# Antibody Fv variants against a Micromonospora DNA-binding protein

The target is a DNA-binding protein from Micromonospora: MRLVALSDIADMLGGVSRTRATEITNRATFPAPIDTVASGKVRVWDRAAVEAWIREHRPHQAQAVNPDEC

Starting Fv (heavy chain H: and light chain L:, each numbered sequentially): VH: QVQLQQWGAGLLKPSETLSLTCAVYGGSVGSYDWSWIRQPPGKGLEWIGEIYPDGTTIYNPSLKSRVTMSVDTSKNQFSLKVSSVTAADTAVYFCARILEGDEAMDVWGKGTTVTVSS VL: QSVLTQPPSASGTPGQRVSISCSGSSSDFARRVVWWYQQLPGTAPKLLIFGNSLRPSGVPDRFSGSKSGTSASLAISGLRSEDEADYYCAALGGLGDTTVFGTGTKVTVL

All structures and outcomes here are computed rather than measured, and real binding may differ.

## Design 1: L:p.Arg31Thr

L:p.Arg31Thr is predicted to weaken binding relative to the starting Fv, which remains the current lead. L:Arg31, in CDR-L1, only grazes target Asp11, Gly14 and Gly15, yet with threonine there the model cannot place the Fv reliably. A long, positive side chain near the acidic Asp11 may matter more than such light contact suggests.

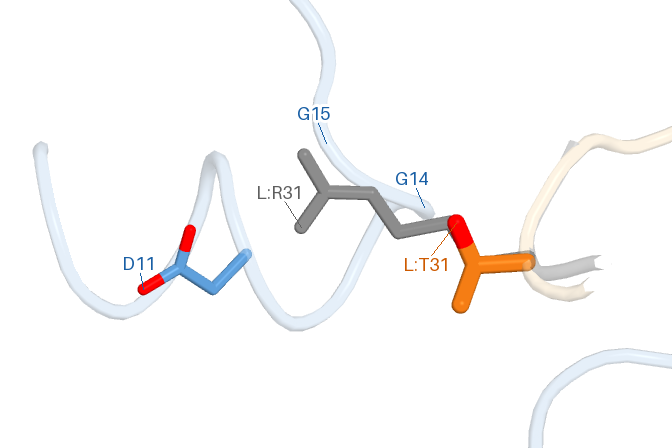
L:p.Arg31Thr is overlaid on the earlier pose near target Asp11, Gly14 and Gly15, with the old side chain gray, the new one orange and target residues blue. These views use one predicted model apiece and draw its polar contacts as dashes; the text goes by what most predictions agree on, which may be fewer bonds.

## Design 2: L:p.Asn52Thr/L:p.Asp97Ser

L:p.Asn52Thr/L:p.Asp97Ser comes out behind the current lead in the prediction. L:Asn52 has no consistent partner on the target, and L:Asp97, in CDR-L3, just brushes target Ser17. The variant's binding mode is uncertain, and these sparse contacts neither explain the loss nor single out either mutation.

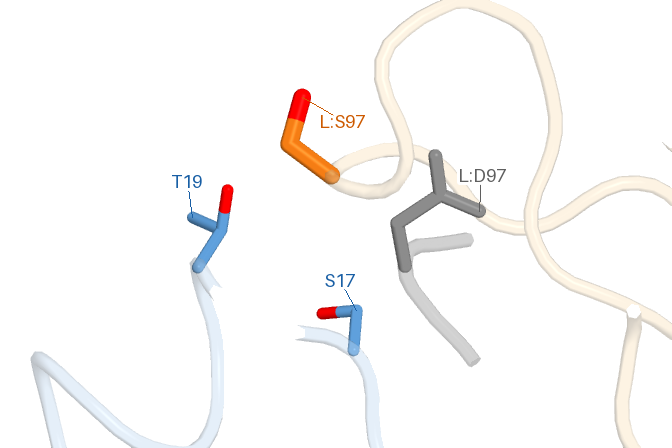
L:p.Asp97Ser is shown beside target Ser17 and Thr19.

## Design 3: H:p.Glu103Thr

The calculation disfavors H:p.Glu103Thr. In the current lead, H:Glu103 of CDR-H3 rests against target Arg20 and forms a salt bridge with target Arg58. Threonine is shorter and neutral, so it probably cannot complement these basic residues, and no dependable complex emerges.

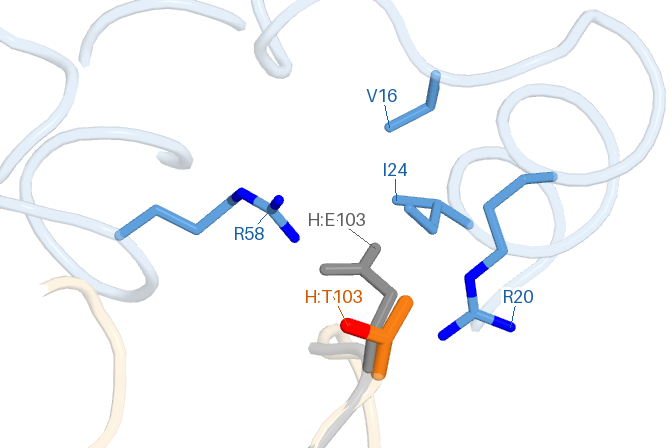
H:p.Glu103Thr is overlaid on the earlier pose among target Val16, Arg20, Ile24 and Arg58.

## Design 4: H:p.Ile58Arg

With H:p.Ile58Arg, the Fv is less likely to bind, by the model. H:Ile58, in CDR-H2, lies against Thr19 on a target helix, whereas the arginine variant has no well-defined placement. The mutation plausibly spoils a compact nonpolar contact while bringing positive charge near target Arg20.

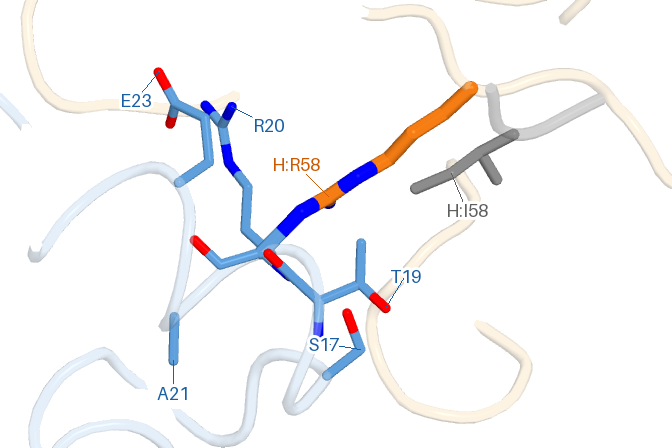
H:p.Ile58Arg appears with target Ser17, Thr19, Arg20 and Glu23.

## Design 5: L:p.Arg31Asp/L:p.Leu54Ala

L:p.Arg31Asp/L:p.Leu54Ala is predicted to weaken binding. The first mutation reverses the charge beside target Asp11, and the second trims the CDR-L2 leucine that leans on target Pro59. The model finds no convincing arrangement for the pair. Charge repulsion, lost packing or both could be responsible.

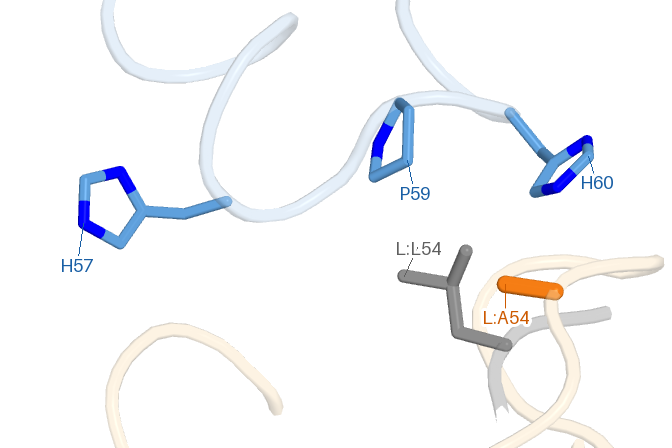
L:p.Leu54Ala is shown near target His57, Pro59 and His60.

## Design 6: H:p.Asp33Gln

H:p.Asp33Gln falls behind the current lead in the prediction. H:Asp33, in CDR-H1, has mixed surroundings: it forms a salt bridge with target Arg27 but also presses against the similarly charged target Glu23. Neutral glutamine leaves the docking uncertain, which suggests that relieving the repulsion does not make up for losing the attraction.

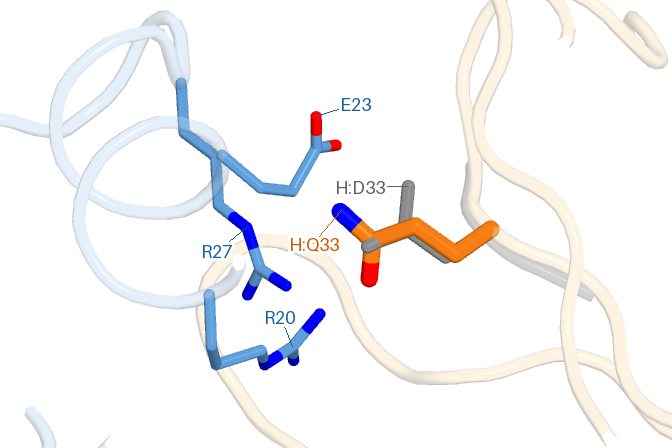
H:p.Asp33Gln is overlaid on the earlier pose beside target Arg20, Glu23 and Arg27.

## Design 7: L:p.Leu54Lys

L:p.Leu54Lys is disfavored by the calculation. Leucine offers target Pro59 a nonpolar surface, and with lysine the Fv has no reliable orientation. Together with the alanine in design 5, this hints that the position prefers a sizeable hydrophobic side chain.

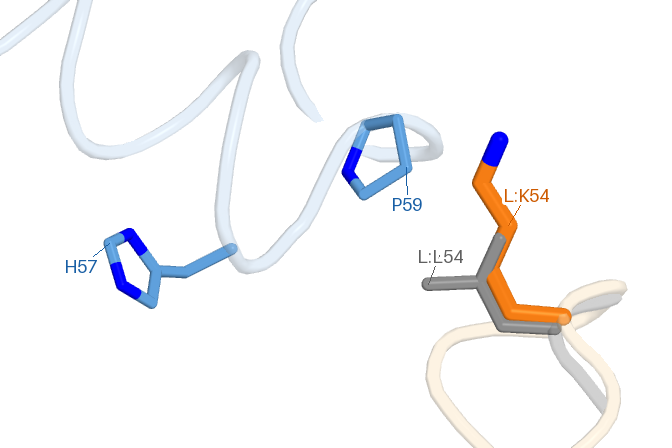
L:p.Leu54Lys is overlaid on the earlier pose next to target His57 and Pro59.

## Design 8: H:p.Gly101Ser/H:p.Glu103Phe

H:p.Gly101Ser/H:p.Glu103Phe makes binding less likely, by the model, so the starting Fv is still the current lead. Both original residues engage target Arg58, H:Gly101 through a backbone hydrogen bond and H:Glu103 through its salt bridge. The variant cannot be positioned with confidence. Losing the glutamate is a plausible cause given design 3, although this pair does not separate the two mutations.

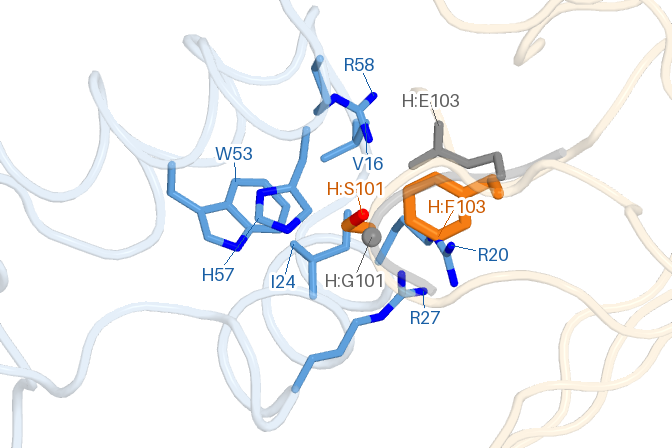
H:p.Gly101Ser/H:p.Glu103Phe is overlaid on the earlier pose, with target residues including Arg20, Arg27, His57 and Arg58.

## Design 9: H:p.Asp54Ser

H:p.Asp54Ser is predicted to strengthen binding, and this design becomes the current lead. H:Asp54, in CDR-H2, makes no lasting target contact, whereas serine hydrogen-bonds to target Glu23. Nearby, H:Thr56 now touches and hydrogen-bonds to the same glutamate, and H:Tyr52 gains a hydrogen bond to target Arg20.

H:Asp33 loses its like-charge contact with target Glu23, and H:Glu103 no longer rests on target Arg20. Exchanging a carboxylate for a small hydroxyl probably lets CDR-H2 settle against an acidic spot that previously repelled it.

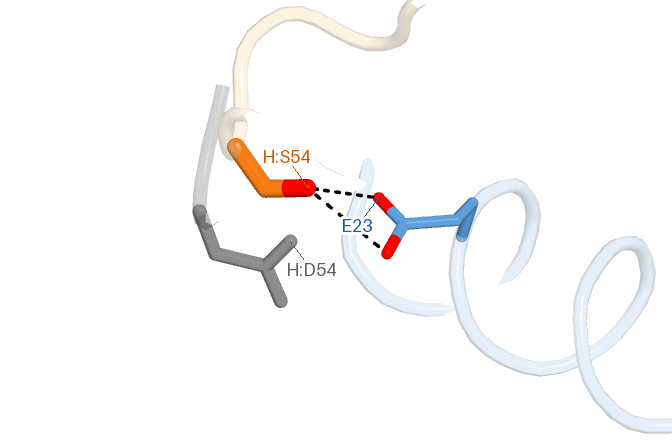
H:p.Asp54Ser is shown with target Glu23.

## Design 10: H:p.Ser54Ile

H:p.Ser54Ile comes out behind in the prediction, so serine stays. Isoleucine has no hydroxyl to donate a hydrogen bond and only skims target Glu23. The serine's benefit therefore seems to involve its polar contact or small size, beyond simply removing a negative charge.

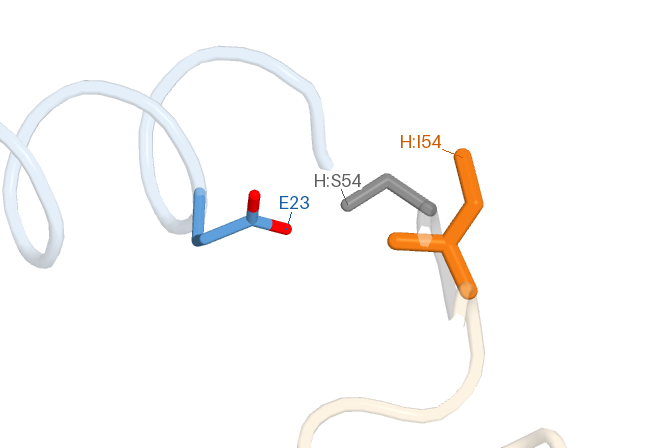
H:p.Ser54Ile is shown with target Glu23.

## Design 11: H:p.Gly101Ser

The calculation favors H:p.Gly101Ser, which joins the current lead. The backbone hydrogen bond from this position switches from target Arg58 to target His60, while the backbone of H:Glu100 gains hydrogen bonds to target Arg27 and Arg58.

Because the gains run through the main chain, serine may act by shaping CDR-H3, being less flexible than glycine. The result also points to H:Phe103 as the likely liability in design 8, though that design lacks H:Ser54.

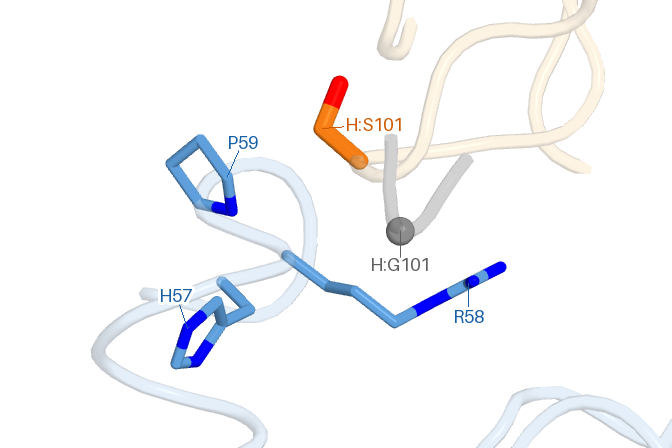
H:p.Gly101Ser is shown near target His57, Arg58 and Pro59, with the old binder overlaid on the new pose.

## Design 12: H:p.Tyr52Phe/L:p.Arg32Gln

H:p.Tyr52Phe/L:p.Arg32Gln comes out ahead in the prediction, and both mutations are carried forward. H:Phe52 keeps the ring against target Glu23 but gives up the tyrosine's hydrogen bond to target Arg20. L:Arg32 hydrogen-bonds to the backbone of target Gly14 and Gly15, which glutamine only brushes.

Elsewhere, L:Asp97 gains close contact and a hydrogen bond with target Ser17. That may offset the losses, but the contacts at the mutated positions do not explain the improvement, and neither mutation can take sole credit.

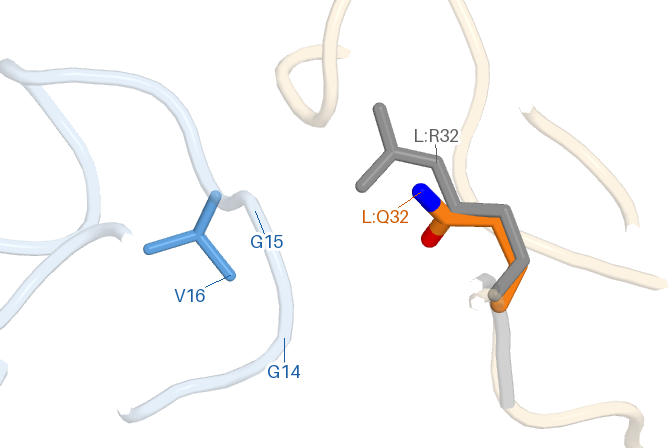
L:p.Arg32Gln appears beside target Gly14, Gly15 and Val16.

## Design 13: H:p.Glu50Lys

H:p.Glu50Lys is predicted to weaken binding greatly and is dropped. In the current lead, H:Glu50 of CDR-H2 forms a salt bridge with target Arg20. Lysine would turn that attraction into repulsion, a likely reason why the model no longer settles on a binding mode.

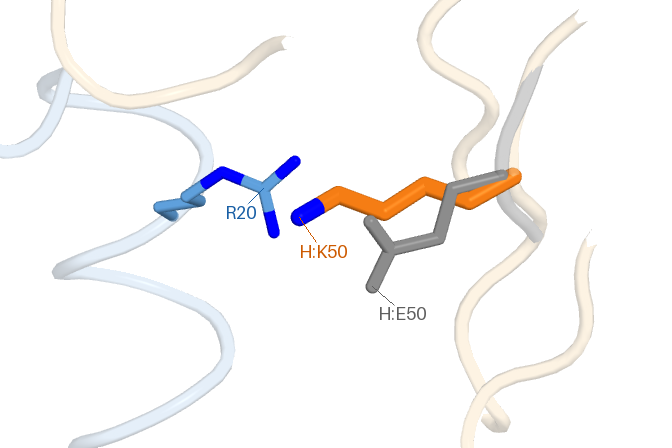
H:p.Glu50Lys is overlaid on the earlier pose next to target Arg20.

## Design 14: H:p.Phe52Tyr/L:p.Asp97Ser

H:p.Phe52Tyr/L:p.Asp97Ser is less likely to bind than the current lead, by the model. The restored tyrosine lies against target Glu23 just as phenylalanine does. L:Ser97 retains the backbone hydrogen bond to target Arg20 but loses the aspartate's packing and hydrogen bond with target Ser17, while L:Arg31 gains contact with target Gly15.

The looser hold on Ser17 is a reasonable explanation. However, here as in design 2, the serine arrives with another mutation, so its own effect is not isolated.

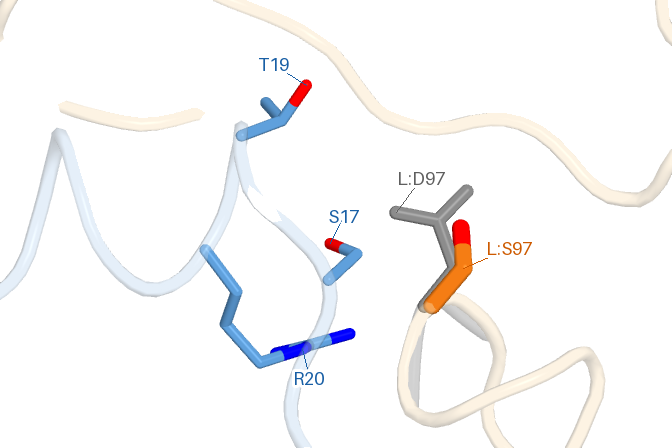
L:p.Asp97Ser is shown with target Ser17, Thr19 and Arg20.

## Design 15: H:p.Ser101Pro

H:p.Ser101Pro is disfavored by the calculation and is not kept. In the current lead, H:Ser101 now only grazes target His57 and Arg58, and proline does the same. The Fv shifts, adding a salt bridge from H:Asp102 to target Arg58 and contact between L:Leu54 and target Pro59. These gains do not account for the result; proline's rigid backbone and missing amide hydrogen may suit the loop poorly.

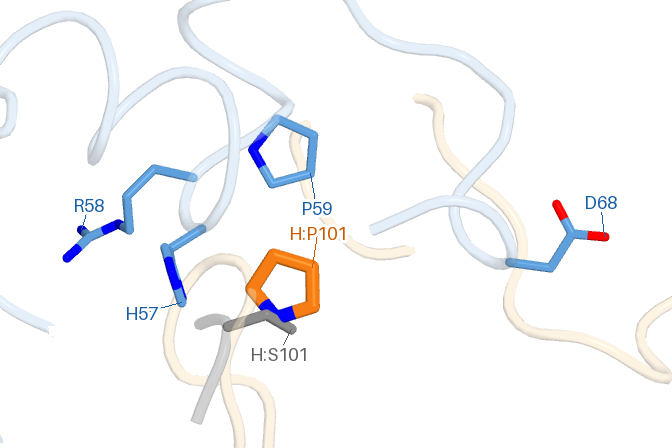
H:p.Ser101Pro appears with target His57, Arg58, Pro59 and Asp68.

## Design 16: H:p.Ser101Ala/L:p.Leu92Asn

H:p.Ser101Ala/L:p.Leu92Asn comes out far behind the current lead in the prediction. The Fv moves on the target, and H:Ala101 nestles against target Trp53 and Arg58. In CDR-L3, the contact between L:Leu92 and target Arg20 gives way to an asparagine that scarcely reaches target Gly15.

H:Phe52 gains contact with target Arg20, and H:Glu100 with target Arg27 and Trp53. However, H:Glu103 loses its salt bridge to target Arg58, and L:Gly96 its backbone hydrogen bond to target Arg20. The new packing apparently cannot replace what is lost, and either mutation could drive the rearrangement.

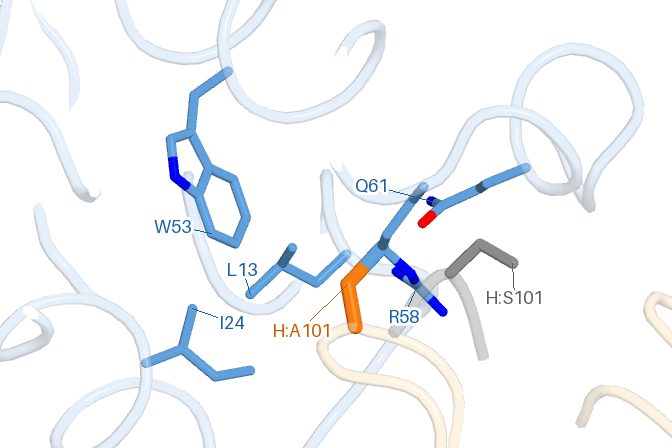
H:p.Ser101Ala is shown near target Leu13, Ile24, Trp53 and Arg58, with the old binder overlaid on the new pose.

## Design 17: H:p.Glu103Tyr

The calculation strongly disfavors H:p.Glu103Tyr, leaving the current lead unchanged. Tyrosine finds nonpolar contacts with target Val16 and Ile24 but forfeits the salt bridge to target Arg58, and L:Asp97 lets go of target Ser17. Every design with threonine, phenylalanine or tyrosine here falls behind, which suggests that negative charge matters more than bulk.

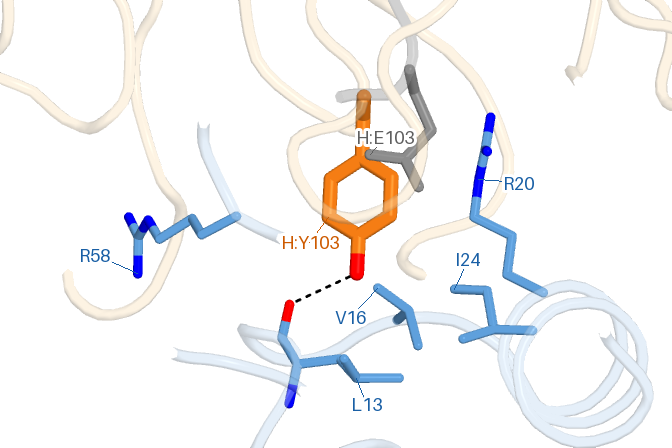
H:p.Glu103Tyr is shown among target Leu13, Val16, Arg20, Ile24 and Arg58.

## Design 18: H:p.Pro53Arg/L:p.Asp97Asn

H:p.Pro53Arg/L:p.Asp97Asn is predicted to strengthen binding, and both mutations enter the current lead. Asparagine, similar in shape to aspartate, preserves the packing and hydrogen bond with target Ser17 and the backbone hydrogen bond to target Arg20. H:Pro53 has no regular target contact, and the arginine replacing it sits near target Arg27, a pairing that would normally repel.

H:Phe52 gains contact with target Arg20, while L:Gly96 loses its backbone hydrogen bond to that residue. The contacts give no clear reason for the gain, and the two mutations' contributions remain unresolved.

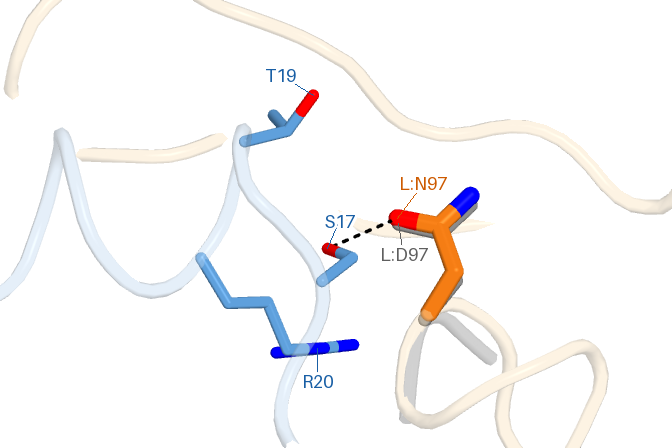
L:p.Asp97Asn appears beside target Ser17, Thr19 and Arg20.

## The final design and what the predictions favor

Design 18 is the best overall and comes out far ahead of the starting Fv in the prediction. It carries H:p.Tyr52Phe/H:p.Pro53Arg/H:p.Asp54Ser/H:p.Gly101Ser and L:p.Arg32Gln/L:p.Asp97Asn, and its interface is modelled with confidence.

Final Fv: VH: QVQLQQWGAGLLKPSETLSLTCAVYGGSVGSYDWSWIRQPPGKGLEWIGEIFRSGTTIYNPSLKSRVTMSVDTSKNQFSLKVSSVTAADTAVYFCARILESDEAMDVWGKGTTVTVSS VL: QSVLTQPPSASGTPGQRVSISCSGSSSDFARQVVWWYQQLPGTAPKLLIFGNSLRPSGVPDRFSGSKSGTSASLAISGLRSEDEADYYCAALGGLGNTTVFGTGTKVTVL

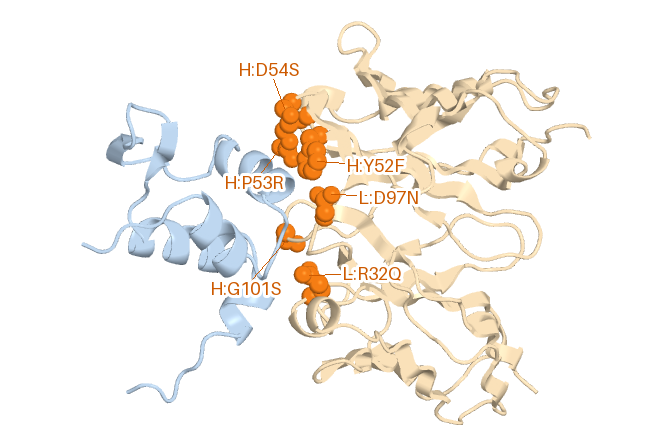
The whole final complex shows the target in pale blue and the binder in pale orange, with side chains that differ from the start as orange spheres.

Above all, the predictions favor acidic side chains facing the target's arginines. H:Glu50 pairs with target Arg20 and H:Glu103 with target Arg58, and single mutations support the importance of both. H:Glu100 pairs with target Arg27, though it is never varied. Around target Glu23, the preference is for small, neutral hydrogen-bond donors, supplied by H:Ser54 and H:Thr56.

Nonpolar side chains surround these polar contacts: H:Phe52, H:Ile58 and L:Leu92 cover the helical stretch bearing target Thr19, Arg20 and Glu23. At the adjoining target loop, Ser17 is held by the L:Gly96 backbone and by L:Asn97, where aspartate can make the same contacts. L:Gln32 hydrogen-bonds to the backbone of target Gly15, and the positive L:Arg31 forms a salt bridge with target Asp11. In CDR-H3, H:Ser101 is preferred to glycine or proline, possibly for loop shape.

The predictions argue against reversing the charge of H:Glu50, neutralizing H:Glu103, H:Asp33 or L:Arg31, placing positive charge at H:Ile58 or L:Leu54, and putting an acidic or bulky nonpolar residue in place of H:Ser54. Extra packing is not favored when it comes at the cost of the H:Glu103 salt bridge to target Arg58.